# Fitting a minibinder along a strand of MoaE

Picture a phenylalanine on an exposed beta strand, offering its backbone to a partner strand and its ring to hydrophobic side chains. It sits in the middle of our site on MoaE, a molybdenum cofactor biosynthesis protein from a Chloroflexota bacterium. Nothing here comes from a binding experiment; structures and outcomes alike are predicted.

Our target: MSERYIEITSEEINFEKLYDFCNENHFGAVNVFFGVTRNFNNNKKVLFLEYEAYEEMSKKIINQIIDEMMNKWDIGKVAISHRFGRVNIGKISMILVISSKHRKNSISATDYFIDRLKEIVPIWKKEFYEDGENWLSSTPG

Our starting binder, 72 residues long: MIEEIKEAMEEVKKLEKEKKPTIKVESKNFKFKMEKKKNKVEIAIHVKELNKEIQELIEKLVELAIKEALEQ

The two are predicted to dock like this:
Amino acid sequence: MSERYIEITSEEINFEKLYDFCNENHFGAVNVFFGVTRNFNNNKKVLFLEYEAYEEMSKKIINQIIDEMMNKWDIGKVAISHRFGRVNIGKISMILVISSKHRKNSISATDYFIDRLKEIVPIWKKEFYEDGENWLSSTPG
Amino acid sequence: MIEEIKEAMEEVKKLEKEKKPTIKVESKNFKFKMEKKKNKVEIAIHVKELNKEIQELIEKLVELAIKEALEQ
């Protein structure tokens, strides 16, 4: 069975599928990270975010990040799903699940993945307001 | 571990009025962290057991945490 599952999708993320992929009884720890859209600005109400993704390049770069963290820590399985397209406020935009024998490894690998994802994965987001749109040039959020 | 997760749910409910950008609940077999950022909420959960009941409790805890993070 593969040690990694990578998904970039316009659909709502199925947490059960990601959790089950990483669910093996011989691992002693699981770390789960959820990214959720939220209304930020006191001056304007954000209605929704739209994520734009270069799917094939994003999957390639995510595979590279997983290779890097598997070289740094003894981790078991990694499952990652990130949305593209419209994500309403309060909806999950990404889920990352990492299992390992020792808890500090899954926690450290999670932090590493999130930092690297923000740095190099080409997934962009744009905020939509009641009276217009504002382009954000940050990587995933 | 199940009781630790249930206790975390109660703690999240109690902390809703504190308006802190970061909420942590930690115990021996379970860790929860919620961090409110500019345009997203980040939720990290650490567990030592992977079964269906734990998964369902995690889903309930995340739903509660999202609700609390988005309320005024």

That phenylalanine is the target's Phe34. The binder lays its third strand alongside, pairing the backbones of Val41, Ile43, Ile45 and Val47 with target Val36, Phe34, Val32 and Val30. Its second helix covers the neighboring surface, from target Phe15 and Tyr19 across to Gly90. We compare each candidate with the current lead, beginning with this design, and every mutation is in the binder.

## 1. Val41Lys

We begin with Val41Lys, which is predicted to bind far worse. The original valine, in the third strand, pairs with target Val36 and rests against target Arg38. With lysine there, no reliable complex emerges. A positive charge beside that arginine is a plausible problem, as is losing a beta-branched side chain, the kind that favors strands.

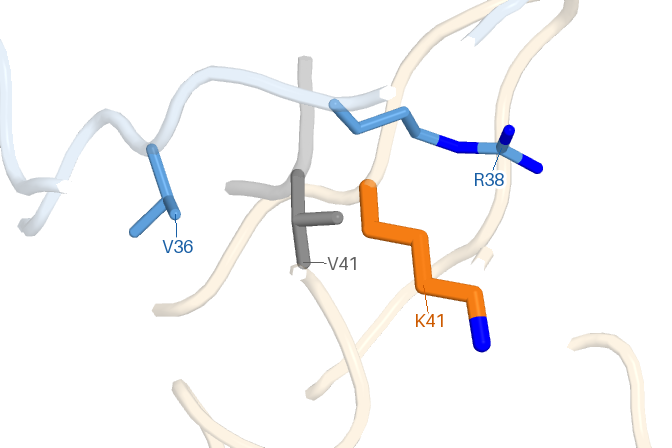
Val41Lys overlaid on the earlier pose, with the old side chain gray, the new one orange, and target Val36 and Arg38 blue. Throughout, dashed lines are the polar contacts of just the one model drawn; the text counts only contacts that most of the models share.

## 2. Lys31Gln and Glu49Asp

Together, Lys31Gln and Glu49Asp are predicted to diminish binding sharply. The binder's Lys31, on the second strand, lies near the similarly charged target Arg103, while its loop residue Glu49 just grazes target Tyr19. You might expect relief from removing a repulsion, yet the binder's placement becomes uncertain. The contacts don't explain this.

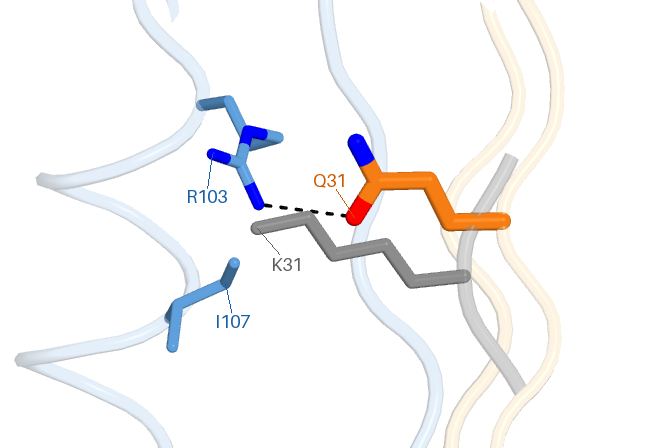
Lys31Gln with target Arg103 and Ile107.

## 3. Val41Trp

Val41Trp is predicted to be severely damaging. Where valine meets target Val36 and Arg38, tryptophan leaves us without a dependable arrangement. Since this side chain is neutral, charge cannot account for both results here. I infer that the position prefers something compact and suited to a strand.

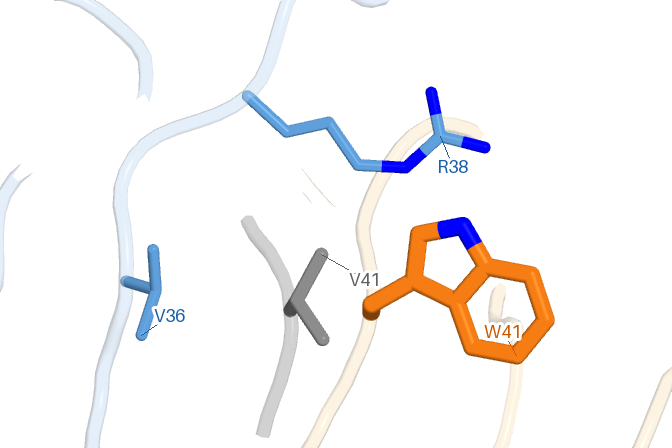
Val41Trp superimposed on the earlier pose, beside target Val36 and Arg38.

## 4. Lys36Trp, Val47Met and Ile54Leu

The candidate combining Lys36Trp, Val47Met and Ile54Leu is predicted to bind worse. On the second strand, tryptophan leans on target Arg38, which lysine only brushes. On the third, methionine keeps the backbone bond to target Val30 and adds packing against it. In the helix, leucine gives up a faint touch on target Tyr19.

Elsewhere, binder Lys28 gains a backbone hydrogen bond to target Arg103, but binder Lys38 leaves target Phe40. We can't single out a culprit, though we can see that new contacts need not make a better design.

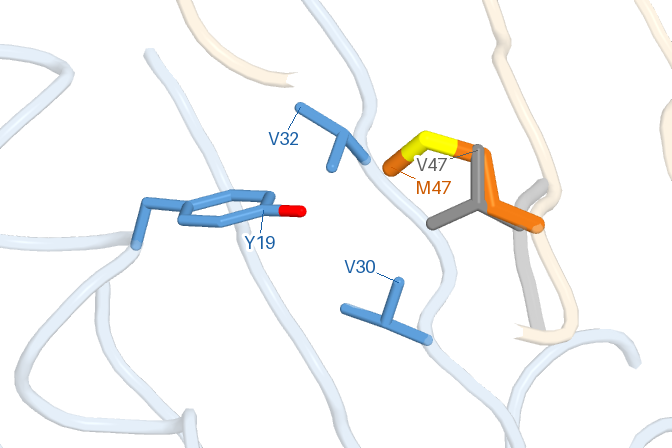
Val47Met among target Tyr19, Val30 and Val32.

## 5. Lys28Val

With Lys28Val, the design is predicted to bind much worse. This loop lysine makes only glancing contact with target Arg103, yet its replacement yields no trustworthy complex. The interface offers little explanation; perhaps valine suits the binder's own loop poorly. Our starting design remains the current lead.

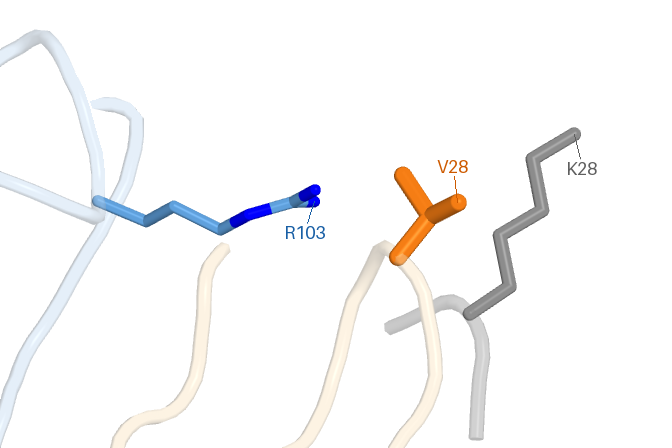
Lys28Val laid over the earlier pose, near target Arg103.

## 6. Leu50Phe

Leu50Phe is predicted to boost binding. In the loop after the third strand, leucine lies against target Tyr19, Asn23 and Val30, and phenylalanine keeps the first two of these. Farther away, binder Leu70 picks up target Ile89, and binder Lys40 stops packing against target Gly141.

Notice that the ring gains no new partners at this point. Its broad face may simply fit better beside the target's tyrosine. We carry Phe50 forward in the current lead.

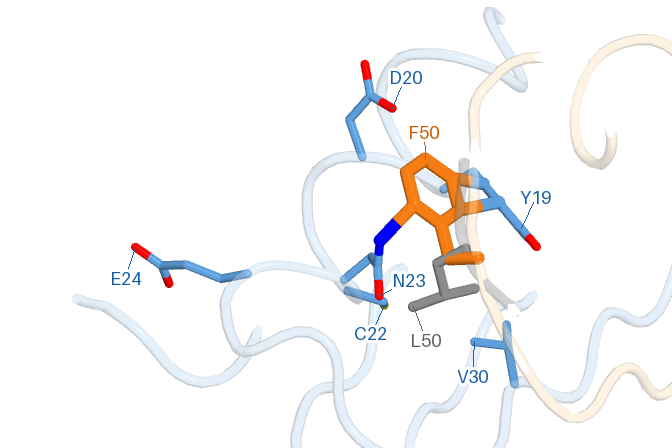
Leu50Phe with target residues including Tyr19, Cys22, Asn23 and Val30.

## 7. Val47Phe and Ile66Phe

Next come Val47Phe and Ile66Phe, a pair predicted to be highly damaging. In the current lead, Val47 pairs with target Val30, and Ile66 reaches from the helix to target Val36 and Gly90. With both enlarged, the binder cannot be placed with confidence. Crowding is a reasonable guess, at either position or both.

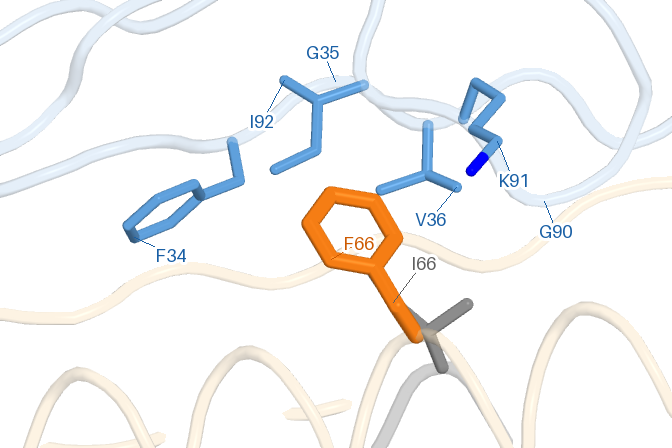
Ile66Phe overlaid on the earlier pose, near target Phe34, Val36, Gly90 and Ile92.

## 8. Lys36Leu and Ile43Leu

Introduce Lys36Leu and Ile43Leu, and the candidate is predicted to bind far worse. Binder Lys36 hardly meets target Arg38, but binder Ile43 engages target Phe34 through both backbone and side chain. No convincing complex survives the changes. Leucine moves the branch point away from the backbone, which could disturb that central fit, although this pair doesn't isolate it.

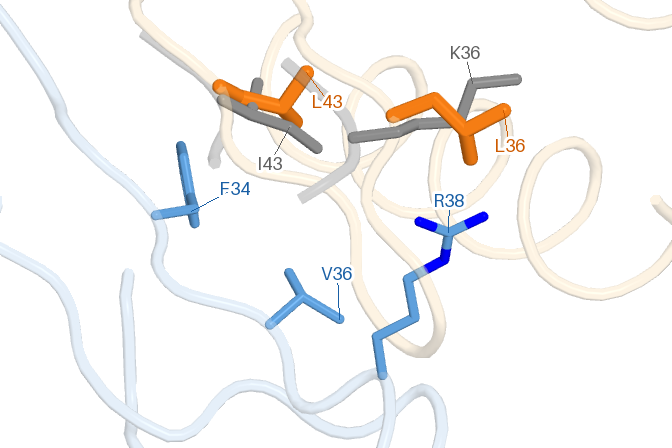
Ile43Leu and Lys36Leu set onto the earlier pose, with target Phe34, Val36 and Arg38.

## 9. Asn39Ala and Val47Phe

Asn39Ala with Val47Phe is predicted to diminish binding greatly. These positions hold opposite ends of the strand pairing, the loop asparagine bonding to the backbone of target Arg38 and the valine to that of target Val30. The mutated binder has no well-defined placement. Val47Phe now appears in two heavy losses, which makes it suspect, but each time it has company.

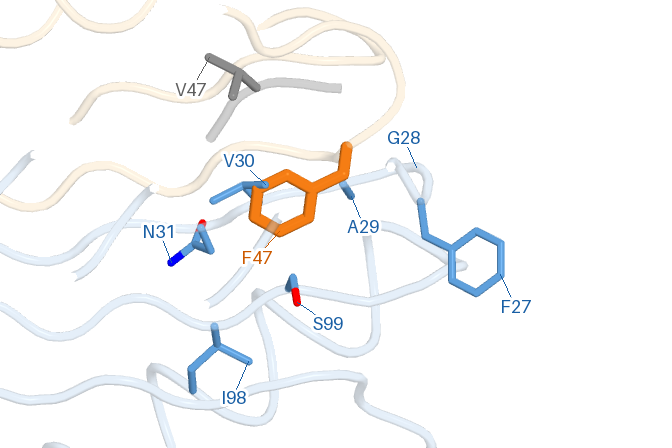
Val47Phe superimposed on the earlier pose, near target Phe27, Val30, Asn31 and Ser99.

## 10. Leu70Tyr

Leu70Tyr is predicted to be tolerated, leaving binding about the same. Near the end of the helix, leucine touches target Arg38 and Ile89. Tyrosine extends that packing to target Val36, Thr37 and Gly90, and hydrogen-bonds to the Thr37 backbone. Why no gain? Possibly the new contacts only repay the cost of displacing water from polar groups. We keep leucine.

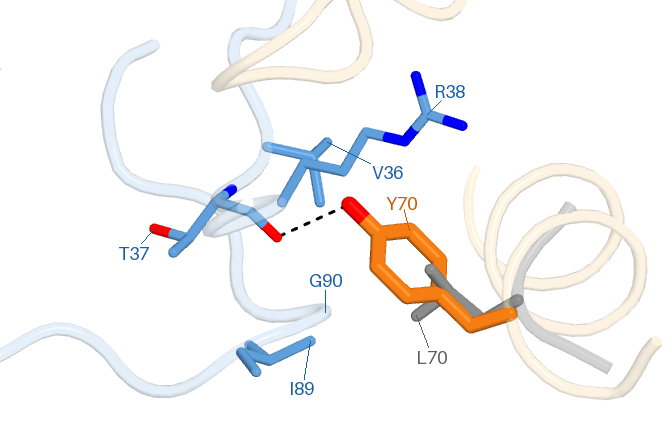
Leu70Tyr beside target Val36, Thr37, Arg38, Ile89 and Gly90.

## 11. His46Pro

The mutation His46Pro is predicted to be very damaging. From the third strand, histidine nestles against target Ala29, Arg103 and Ile107, and hydrogen-bonds to target Asn31 and the Val30 backbone. With proline, the model finds no reliable docking. Proline lacks both a polar side chain and a backbone amide hydrogen, so it probably sacrifices those bonds and distorts the strand too.

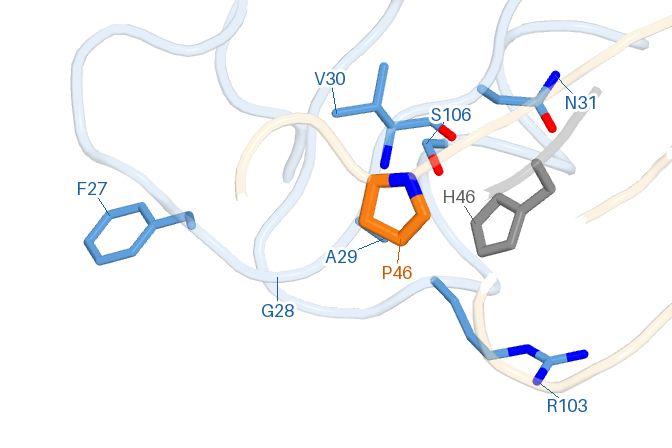
His46Pro laid over the earlier pose, among target Ala29, Val30, Asn31 and Arg103.

## 12. His46Glu, Phe50Val and Gln55Lys

Now take His46Glu, Phe50Val and Gln55Lys: this candidate is predicted to bind much worse. The mutations affect histidine's polar network, the ring against target Tyr19 and Asn23, and a helix glutamine lying on target Phe15, Glu16 and Tyr19. The new complex is too uncertain to read. Charged glutamate cannot donate hydrogen bonds as histidine does, and valine covers less surface than phenylalanine; either could contribute.

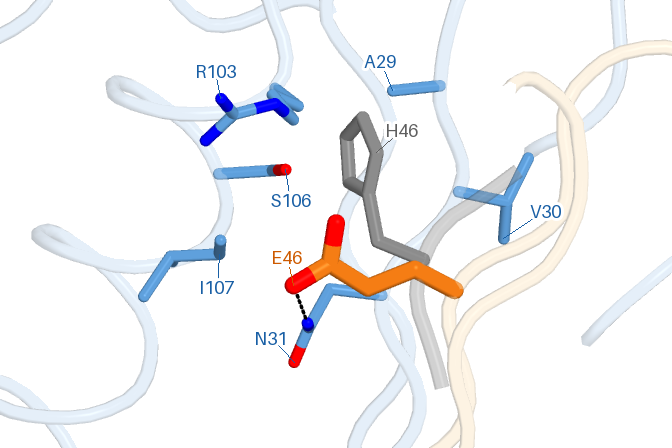
His46Glu with target Val30, Asn31, Arg103, Ser106 and Ile107.

## 13. Lys40Glu, Gln55Arg and Glu56Lys

As a group, Lys40Glu, Gln55Arg and Glu56Lys are predicted to be advantageous. At the start of the third strand, a lysine with only marginal contacts becomes a glutamate that forms a salt bridge with target Lys118. In the helix, arginine preserves the packing on target Phe15, Glu16 and Tyr19 and bridges to Glu16, while binder Lys52 loses its own bridge there. Binder position 56 has no lasting target contact before or after.

Better charge matching is a likely explanation, though we can't divide the credit. All three mutations join the current lead.

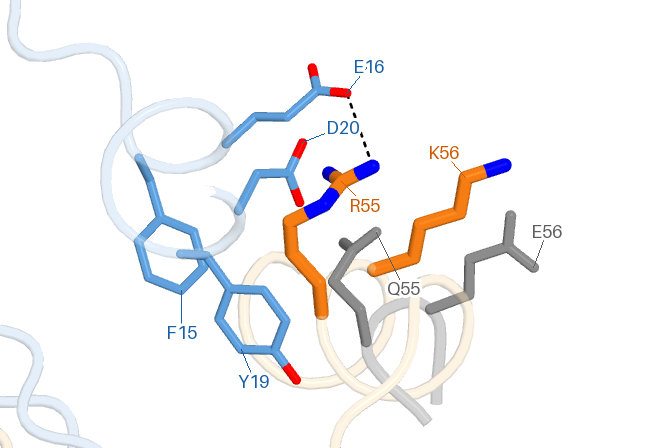
Gln55Arg and Glu56Lys, shown with target Phe15, Glu16, Tyr19 and Asp20.

## 14. Lys38Trp and Asn39Ser

With Lys38Trp and Asn39Ser, the design is predicted to bind about as well as the current lead. In this loop, tryptophan retains lysine's contact with target Phe40, reaches target Asn41 and hydrogen-bonds to target Glu127. Serine keeps asparagine's bonds to target Arg38 and Lys125 but drops the one to Glu127. Gains and losses may cancel, and neither mutation is kept.

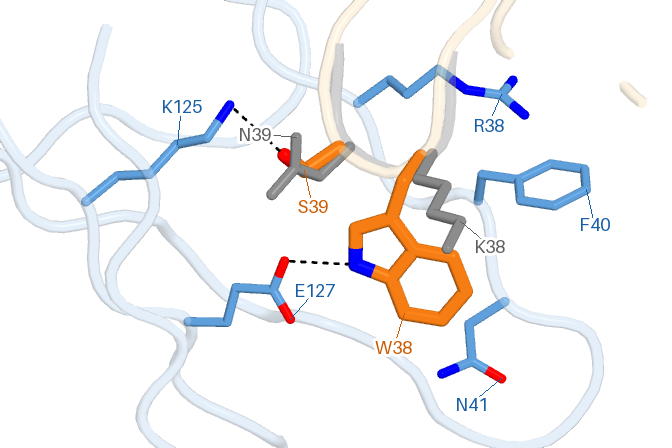
Lys38Trp and Asn39Ser near target Arg38, Phe40, Asn41, Lys125 and Glu127.

## 15. Lys38Gln, Val41Glu and Leu70Tyr

Combining Lys38Gln, Val41Glu and Leu70Tyr is predicted to diminish binding. Glutamine only skims target Phe40, where lysine packs, and binder Asn39 loses its bond to target Glu127. Glutamate maintains valine's contacts with target Val36 and Arg38, while tyrosine spreads beyond target Gly90 to the target's Arg38, Asn39 and Ile89.

Given the earlier sensitivity of binder position 41, I suspect the loss of valine, even with an opposite charge now beside the arginine. That remains an inference.

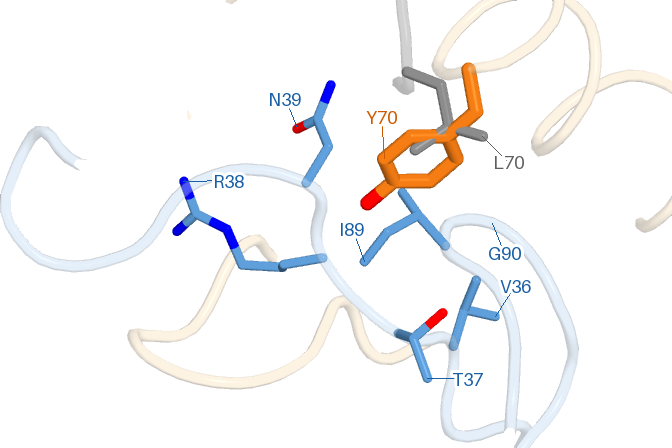
Leu70Tyr with target residues including Arg38, Asn39, Ile89 and Gly90.

## 16. Phe50Met, Arg55Tyr and Val62Leu

Phe50Met, Arg55Tyr and Val62Leu are predicted to be tolerated together, with no clear change. Methionine covers the ring's present patch around target Tyr19, Cys22 and Val30, adding Ala29. Tyrosine trades the salt bridge with target Glu16 for a hydrogen bond to its backbone. Along the helix, leucine stays on target Phe34 and also reaches target Ile92. Preserved packing may explain the even result, and the current lead stands.

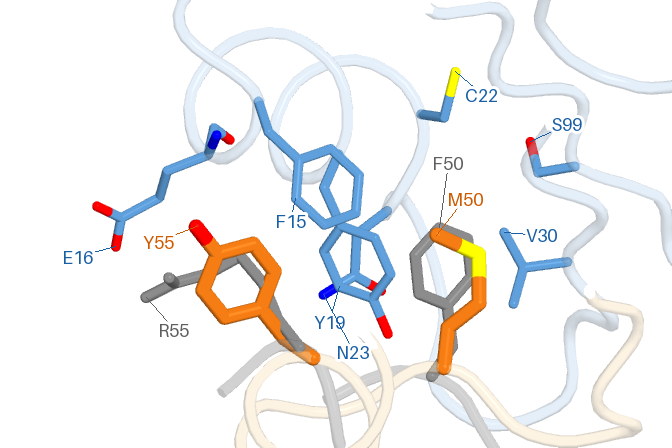
Phe50Met and Arg55Tyr beside target Phe15, Glu16, Tyr19, Asn23 and Val30.

## 17. Lys38Asp

Lys38Asp is predicted to leave binding essentially unchanged. Lysine rests on target Phe40, whereas the shorter aspartate makes only fleeting contact with it and its neighbors. Since even a charge reversal is tolerated, this loop side chain seems to contribute little. Lysine stays.

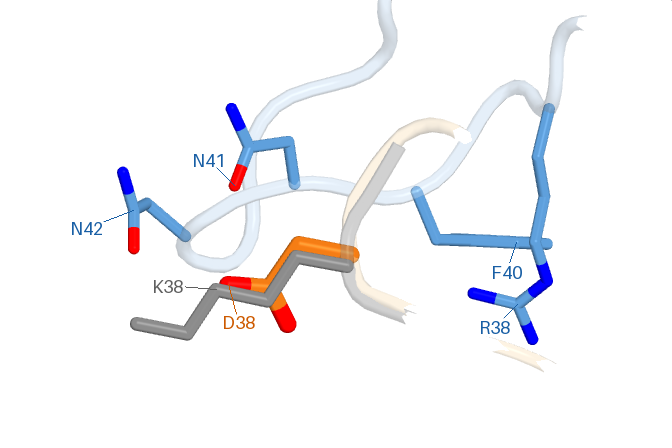
Lys38Asp near target Arg38, Phe40, Asn41 and Asn42.

## 18. Val41Ile and His46Asn

The candidate carrying Val41Ile and His46Asn is predicted to bind better. Isoleucine, beta-branched like valine, preserves the contacts with target Val36 and Arg38. Asparagine keeps histidine's bonds to target Val30 and Asn31 and its packing on target Arg103 and Ile107, and adds hydrogen bonds to target Arg103 and Ser106. Binder Lys31 also settles against that arginine.

A small amide that both donates and accepts hydrogen bonds appears well suited here, but neither mutation is tested alone. We keep both.

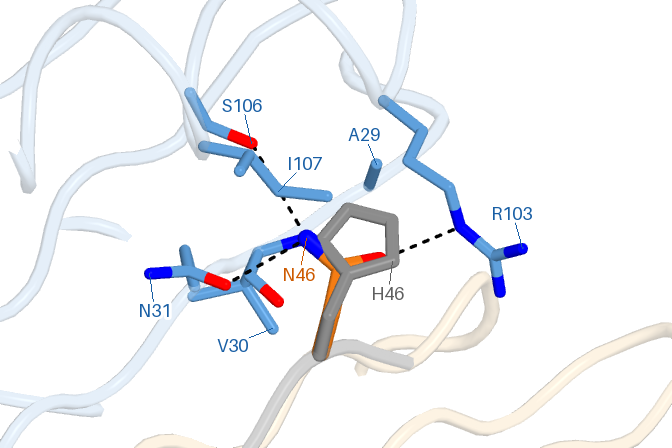
His46Asn among target Val30, Asn31, Arg103, Ser106 and Ile107.

## What this target wants

That last candidate is our best overall: MIEEIKEAMEEVKKLEKEKKPTIKVESKNFKFKMEKKKNEIEIAINVKEFNKEIRKLIEKLVELAIKEALEQ

It carries Lys40Glu, Val41Ile, His46Asn, Leu50Phe, Gln55Arg and Glu56Lys. Its interface is modelled with confidence, and it is predicted to bind far better than the starting design.

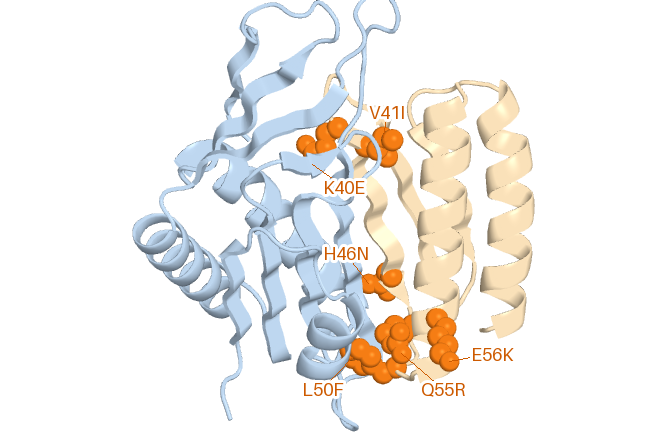
The whole final complex, with the target pale blue, the binder pale orange, and side chains that differ from the start as orange spheres.

Above all, the predictions favor an intact strand paired along target Val30 to Val36. On the binder, that means valine or isoleucine at 41 and, on less direct evidence, isoleucine at 43 and valine at 47. Binder position 46 suits a compact hydrogen-bonding side chain facing target Asn31, Arg103 and Ser106.

Around that strand, they favor a large hydrophobic residue at binder position 50, against target Tyr19. The best design also keeps aliphatic helix residues at 58, 62 and 66 over target Phe15, Phe34 and Val36. An acid at binder position 40 and arginine at 55 complement target Lys118 and Glu16, though their support comes from a combined change.

What should you avoid? The predictions argue against lysine or tryptophan at binder position 41, proline at 46, valine at 28 and probably phenylalanine at 47. Extra contacts at binder positions 38 and 70 bring no evident predicted gain, so look first to the fit of the central strand and the side chains that flank it.